# Mutating a nanobody against a ferritin/DPS domain protein

The starting design was a 115-residue nanobody (VHH) directed at a ferritin/DPS domain-containing protein from the Patescibacteria group. Residues are numbered sequentially along each chain, not by an antibody scheme.

Target sequence: MKNVNYNLIKMLHNTLDDEWRIHKFYIKDAKSGCKECAKIMERICMDLERHLRMLTKELQSHAKKGLK

Starting nanobody: QVQLQESGGGLVQAGGSLRLSCAASGSVDYSYLLTWYRQAPGKQREWVATMFSRSGPEYASSVEGRFTLSRDNAKNTVYLQMNSLKPEDTAVYYCNLIDPHGGYWGQGTQVTVSS

Computed backbone of the complex, before any changes:
């Protein structure tokens, strides 16, 4: 597998993990003691969804050429 | 670990409709992307549509307006509603799920659109 394709896939996995942790744990933790942290986590999660769309679009372009 | 099973394929006349299902089993608590691909004989695999974890779906231009993704979280199932089918839509349709830990594929379901 070319390094660039591996790196894009790795970024997808990491971004999904961060999104999951934010919604499963971090927003809940923040609301109990830091409302500004909760706002930041919500904003970060919105940005992570945009990043998922960017990564997926580029990987789909690579898949047309035979992703390796 | 996640296992995927596609269903809903079959033979249909041009202009008809089918609804494909991709049912996930195992641990599905994670954020994920679920993508439908299709592959016709002698052709490369083609992206069809992606369901994003928390935002709306995206579609390939060749199917936009005719195909619709939807999700039933209680059944851990993503549906691909295919309307106004054309012979060019004939292919094996595969679902792919990517989560934080890996990527998973179903076995595929055949869709055949006759003229």
């Amino acid at each position: 597998m070319k390094n660039v394709n591996y790196n894009l896939i790795k970024m997808l996995h990491n971004t999904l993990d961060d999104e999951w942790r934010i919604h499963k744990f971090y927003i809940k933790d923040a609301k109990s003691g830091c409302k500004e942290c909760a706002k930041i986590m919500e904003r970060i999660c919105m940005d992570l969804e945009r990043h998922l769309r960017m990564l997926t679009k580029e990987l789909q372009s690579h898949a047309k050429k035979g992703l390796k | 670990q996640v296992q995927l099973q596609e269903s809903g394929g079959g033979l249909v006349q041009a202009g008809g409709s089918l609804r494909l299902s991709c049912a996930a089993s195992g641990s599905v608590d994670y954020s994920y992307l679920l993508t439908w691909y299709r592959q016709a004989p002698g052709k490369q695999r083609e992206w069809v549509a992606t369901m994003f974890s928390r935002s709306g779906p995206e579609y390939a231009s060749s199917v936009e307006g005719r195909f619709t993704l939807s999700r039933d979280n209680a059944k851990n199932t993503v549906y691909l509603q295919m309307n106004s089918l054309k012979p060019e839509d004939t292919a094996v349709y595969y679902c792919n799920l990517i989560d934080p830990h890996g990527g998973y594929w179903g076995q595929g379901t055949q869709v055949t659109v006759s003229s």

The nanobody sat across two helical stretches of the target. Its CDR1 lay against target Leu12, Leu16 and Trp20, while CDR3 reached target Leu12, His13, Leu16 and Asp17. CDR2 spanned both stretches, from target Glu19 and His23 to Glu49, Leu52, Arg53 and Thr56, and framework Trp47 rested on target Gln60.

Nothing was measured in a laboratory: every structure and outcome here came from a computational prediction.

## 1. G103F

Gly103, in the nanobody's CDR3, only grazed target His13. With phenylalanine in its place, the candidate ranked better and became the running best. The new ring packed against target Ile9 and Leu67, probably covering hydrophobic surface that glycine could not reach. Other contacts shifted too: nanobody Leu33 traded target Leu12 for Thr56, and nanobody Gly102 gained a backbone hydrogen bond to target His13.

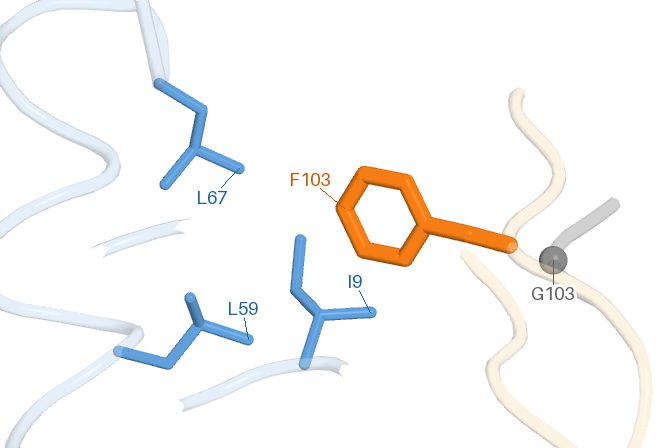
G103F beside target Ile9, Leu59 and Leu67, with the old side chain gray, the new one orange and target residues blue. Each close-up shows one of several predicted models, with close polar atoms joined by dashes; the text counts only contacts that most of the models share.

## 2. P100R

Pro100 of CDR3 packed on target Leu16 and Asp17. Arginine there had a negative predicted effect. It kept both contacts, reached target Trp20 and formed a salt bridge with Asp17, but nanobody Asp29 lost its backbone hydrogen bond to Trp20. The new charge pair may not have repaid the loss of a compact, rigid residue.

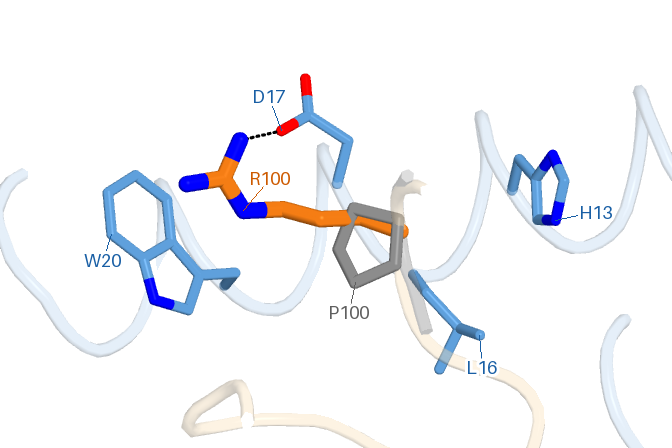
P100R with target His13, Leu16, Asp17 and Trp20.

## 3. D29S

In CDR1, Asp29 made a backbone hydrogen bond to target Trp20 and a salt bridge with target Lys24. The serine candidate came out behind in the prediction. Ser29 merely brushed Trp20, and both interactions were gone. A short, neutral side chain presumably could not replace the acid as a partner for lysine.

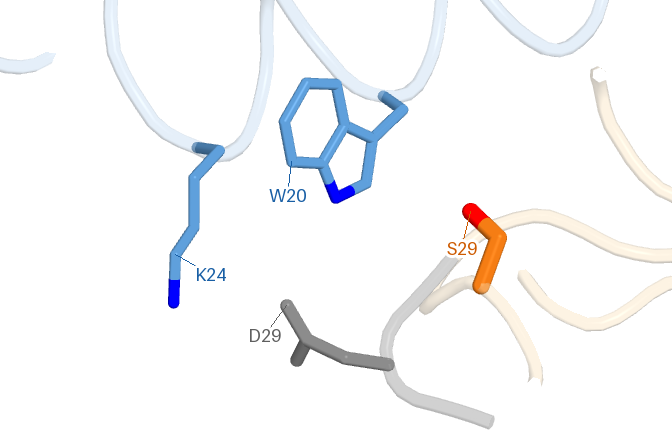
D29S near target Trp20 and Lys24.

## 4. F52Q

The nanobody's Phe52, in CDR2, lay against target Leu52, Arg53 and Thr56. Glutamine made the candidate far less likely to bind, by the model. No reliable placement emerged, so new contacts could not be read. A flexible polar amide was probably a poor substitute for a ring covering leucine and the nonpolar parts of arginine and threonine.

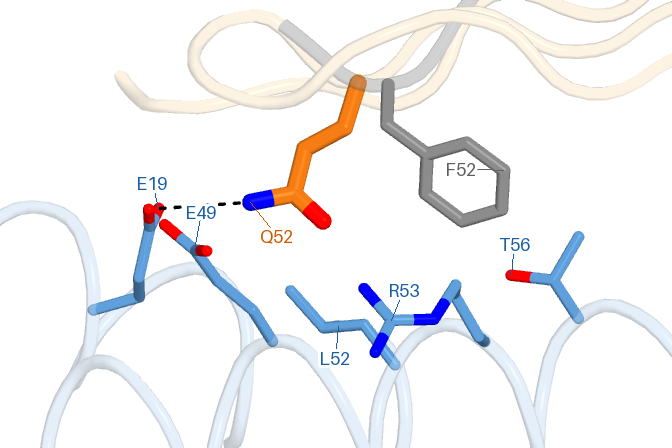
F52Q with target Glu19, Glu49, Leu52, Arg53 and Thr56.

## 5. D29L

This mutation put leucine, similar in shape but uncharged, in place of nanobody Asp29, the partner of target Trp20 and Lys24. It was expected to hurt. The backbone hydrogen bond to Trp20 survived while the salt bridge disappeared, pointing to the charge as the feature that mattered. Nanobody Ser55 also lost its hydrogen bond to target Arg53.

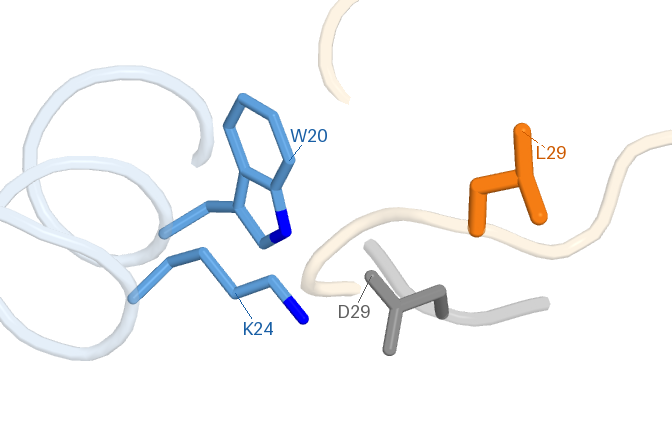
D29L alongside target Trp20 and Lys24.

## 6. P100Y

Tyrosine replaced nanobody Pro100, which rested on target Leu16 and Asp17. The candidate ranked far worse. Tyr100 touched Asp17 but no longer Leu16, suggesting that the larger ring could not settle where proline had fitted.

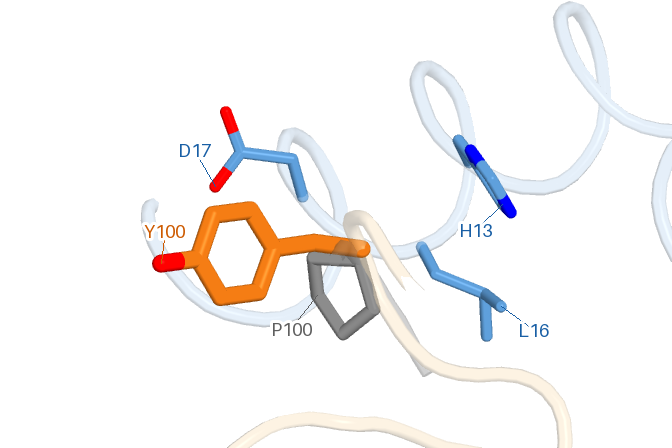
P100Y with target His13, Leu16 and Asp17.

## 7. P100F

The same CDR3 proline, over target Leu16 and Asp17, was changed to phenylalanine. The predicted effect was strongly negative, and the model could not position the nanobody with confidence. Since phenylalanine lacks tyrosine's hydroxyl, their shared problem was more plausibly bulk or the loss of proline's backbone restraint.

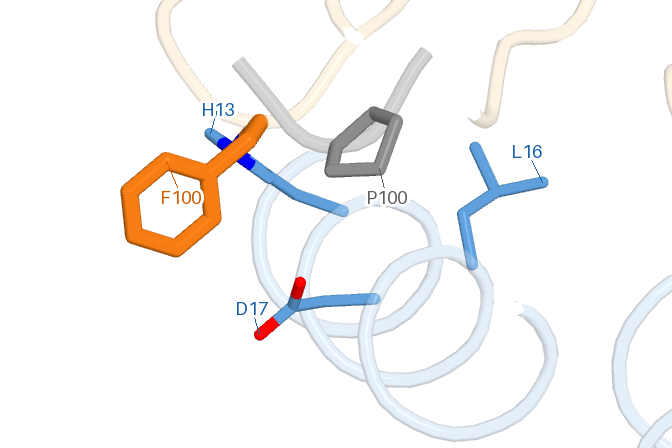
P100F beside target His13, Leu16 and Asp17.

## 8. F52W

Tryptophan enlarged the ring of nanobody Phe52, which covered target Leu52, Arg53 and Thr56. This candidate fell far behind in the prediction, and its binding geometry was uncertain. Aromatic character alone was apparently insufficient; the indole may have been too large for the site.

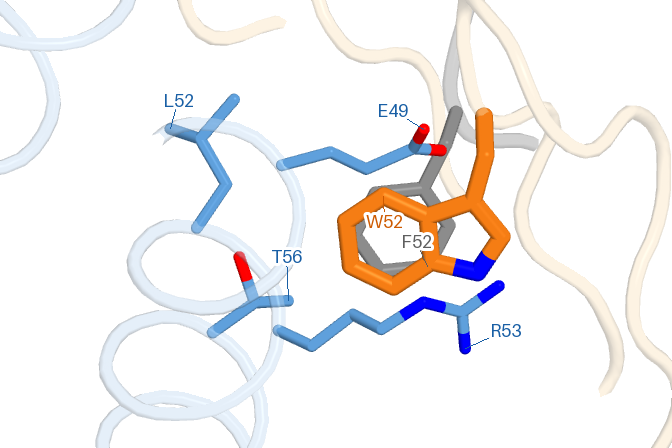
F52W with target Glu49, Leu52, Arg53 and Thr56.

## 9. F52G

Glycine removed the nanobody Phe52 side chain that met target Leu52, Arg53 and Thr56. The mutation was expected to hurt greatly, and no dependable complex was predicted. Losing the ring probably left that patch uncovered and may also have loosened CDR2.

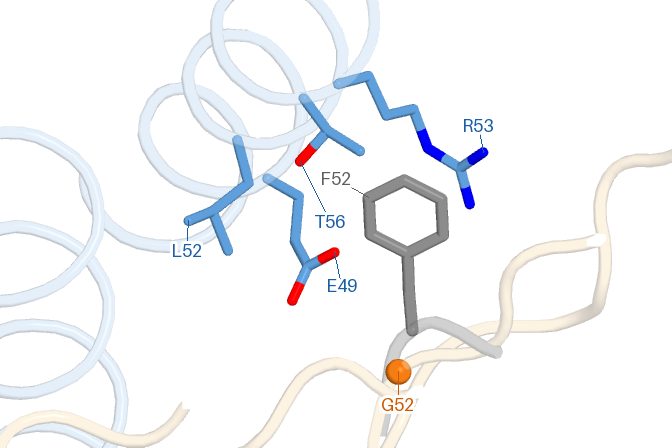
G52 of the F52G variant, laid onto the earlier design's pose, with target Glu49, Leu52, Arg53 and Thr56.

## 10. G102P

Gly102 of CDR3 hydrogen-bonded to target His13 through its backbone. With proline there, the candidate ranked much worse and had no trustworthy pose. Proline lacks a backbone NH and sharply restricts the chain, so it may have forced the loop out of shape.

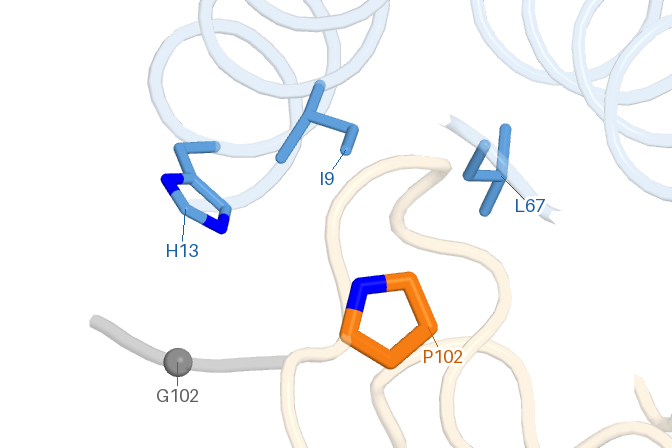
The G102P variant laid onto the earlier design's pose, with target Ile9, His13 and Leu67.

## 11. E58L

CDR2's Glu58 packed against target Arg53 and formed a salt bridge with it. By the model, the leucine candidate was much less likely to bind. Leu58 still lay against Arg53 and also reached target Lys57, but the salt bridge was gone, and farther away nanobody Phe103 lost target Ile9. Nonpolar contact seemed unable to replace charge pairing beside these basic residues.

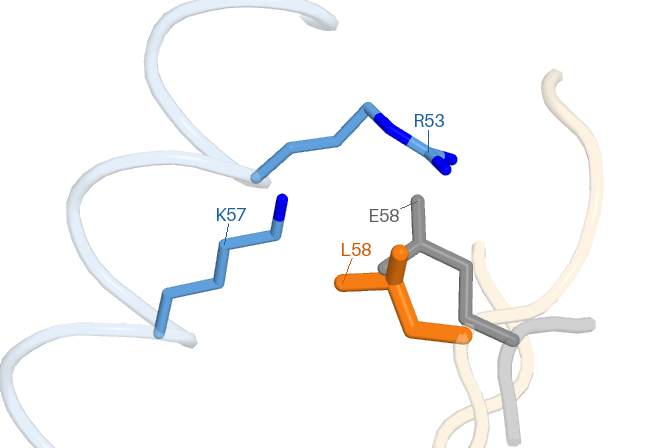
E58L next to target Arg53 and Lys57.

## 12. Y30V

Tyr30 in CDR1 leaned on target Trp20. Valine had a large negative predicted effect, leaving the nanobody's placement unresolved. A short, branched side chain probably could not reproduce the broad contact between two aromatic residues.

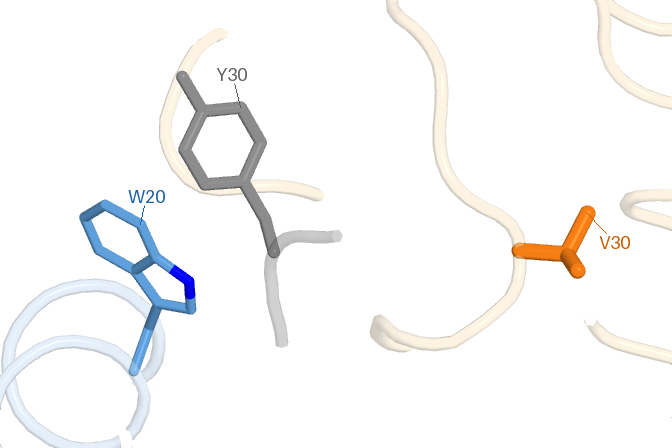
The Y30V variant laid onto the earlier design's pose, with target Trp20.

## 13. S55T

Ser55 of CDR2 made hydrogen bonds to target Glu49 and Arg53. The threonine candidate ranked about the same, and the running best was retained. Thr55 preserved both bonds and added packing on Glu49. The shared hydroxyl appeared to do the useful work, with the extra methyl simply tolerated.

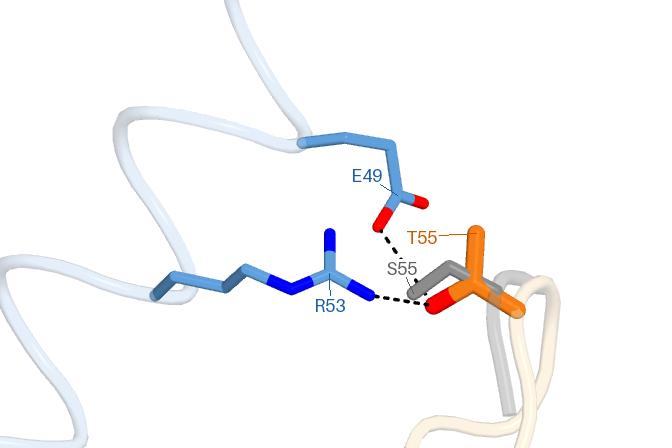
S55T with target Glu49 and Arg53.

## 14. G102Y

Tyrosine replaced nanobody Gly102, whose backbone bonded to target His13. The predicted effect was neutral, so the mutation was not kept. Tyr102 scarcely met His13, but nanobody Asp99 and Pro100 gained backbone hydrogen bonds to it, perhaps compensating. The position evidently accepted bulk, which suggested that proline's problem had been its backbone.

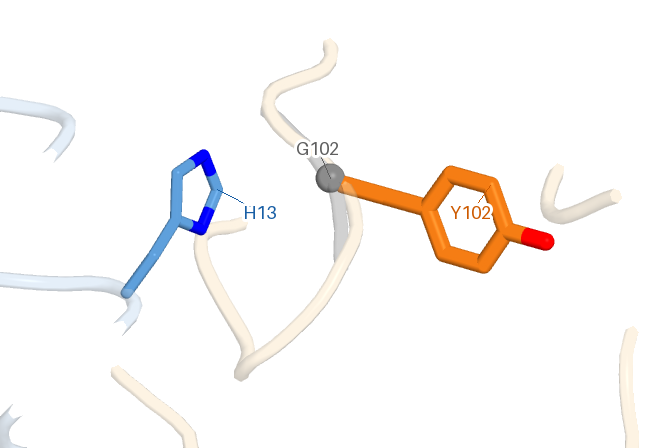
G102Y near target His13.

## 15. L33V

In the running best, CDR1's Leu33 packed on target Leu16 and Thr56. Shortened to valine, it gave a candidate that came out far ahead in the prediction and became the new running best. Val33 kept only Leu16, yet nanobody Thr35 gained a hydrogen bond to target Gln60 and nanobody Phe103 reached target Leu59. Nanobody Gly102 lost its bond to target His13, and nanobody Glu58 kept its salt bridge to target Arg53 without the packing. The smaller side chain may have let the surrounding surface seat more closely.

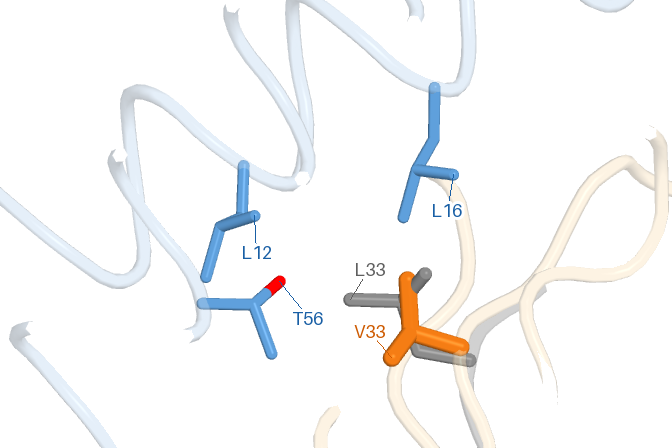
L33V with target Leu12, Leu16 and Thr56.

## 16. D29Y

On the G103F+L33V background, tyrosine replaced nanobody Asp29, still paired with target Trp20 and Lys24. The candidate ranked worse. Tyr29 packed on Trp20 but made neither the backbone hydrogen bond nor the salt bridge, and nanobody Thr35 lost its bond to target Gln60. As with serine and leucine, the missing negative charge was the likely cost.

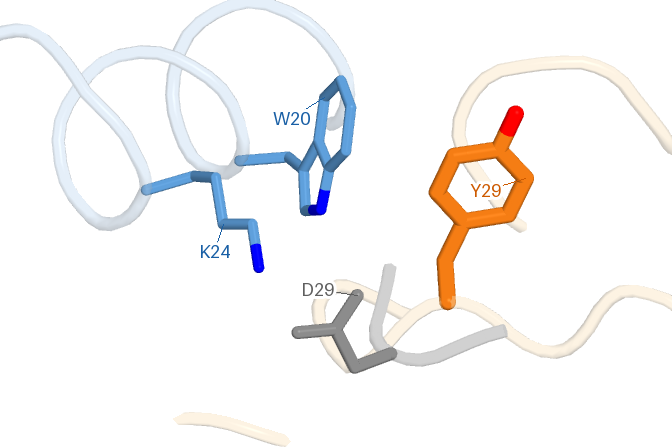
D29Y beside target Trp20 and Lys24.

## 17. F52L

Leucine replaced nanobody Phe52, which still covered target Leu52, Arg53 and Thr56. The mutation was expected to hurt and was not kept. The nanobody's new leucine held target Leu52 and Arg53 but missed Thr56, and the bond from nanobody Thr35 to target Gln60 was lost. The penalty was milder than for glutamine, tryptophan or glycine, although on a different background. Leucine probably supplied suitable chemistry with too little reach.

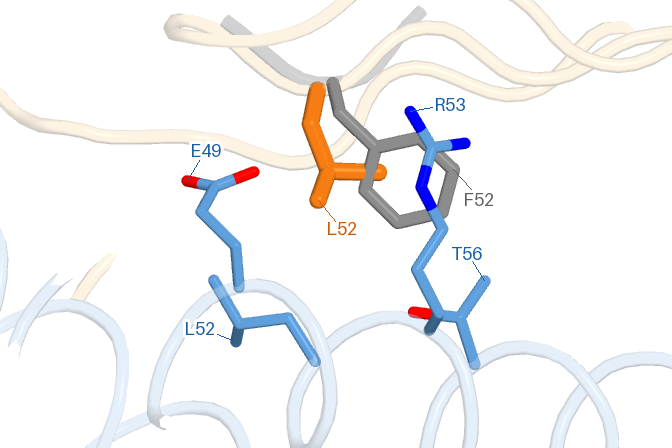
F52L with target Glu49, Leu52, Arg53 and Thr56.

## The best design and what the target wants

The best design overall was G103F+L33V. It ranked far better than the start and had a confidently predicted interface.

Its sequence: QVQLQESGGGLVQAGGSLRLSCAASGSVDYSYVLTWYRQAPGKQREWVATMFSRSGPEYASSVEGRFTLSRDNAKNTVYLQMNSLKPEDTAVYYCNLIDPHGFYWGQGTQVTVSS

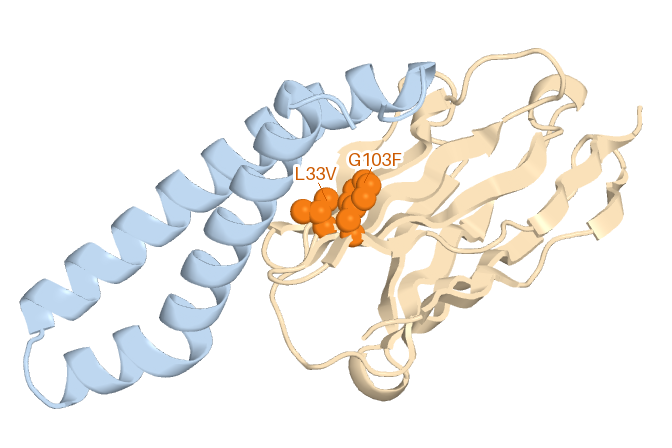
The whole final complex, with the target pale blue, the nanobody pale orange and the side chains that differ from the start as orange spheres.

The predictions favored hydrophobic side chains of well-matched size. On the nanobody, these were phenylalanine at 103 for target Ile9, Leu59 and Leu67; phenylalanine at 52 for target Leu52, Arg53 and Thr56; and tyrosine at 30 for target Trp20. Over target Leu16, they preferred compact residues, valine at 33 and proline at 100.

Around this packing, they favored acids at nanobody positions 29 and 58, facing target Lys24 and Arg53, and accepted either serine or threonine at 55 for target Glu49 and Arg53. Nanobody Ser31, Thr35, Tyr37, Trp47, Thr50, Arg54 and Ile98 also made contacts but were never varied.

The changes to avoid, by the model, were neutralizing either acid, shrinking Tyr30, moving away from phenylalanine at 52, adding bulk at 100 and placing proline at 102. Extra contacts at a mutated residue did not guarantee a better prediction; the fit of the whole interface appeared to count for more.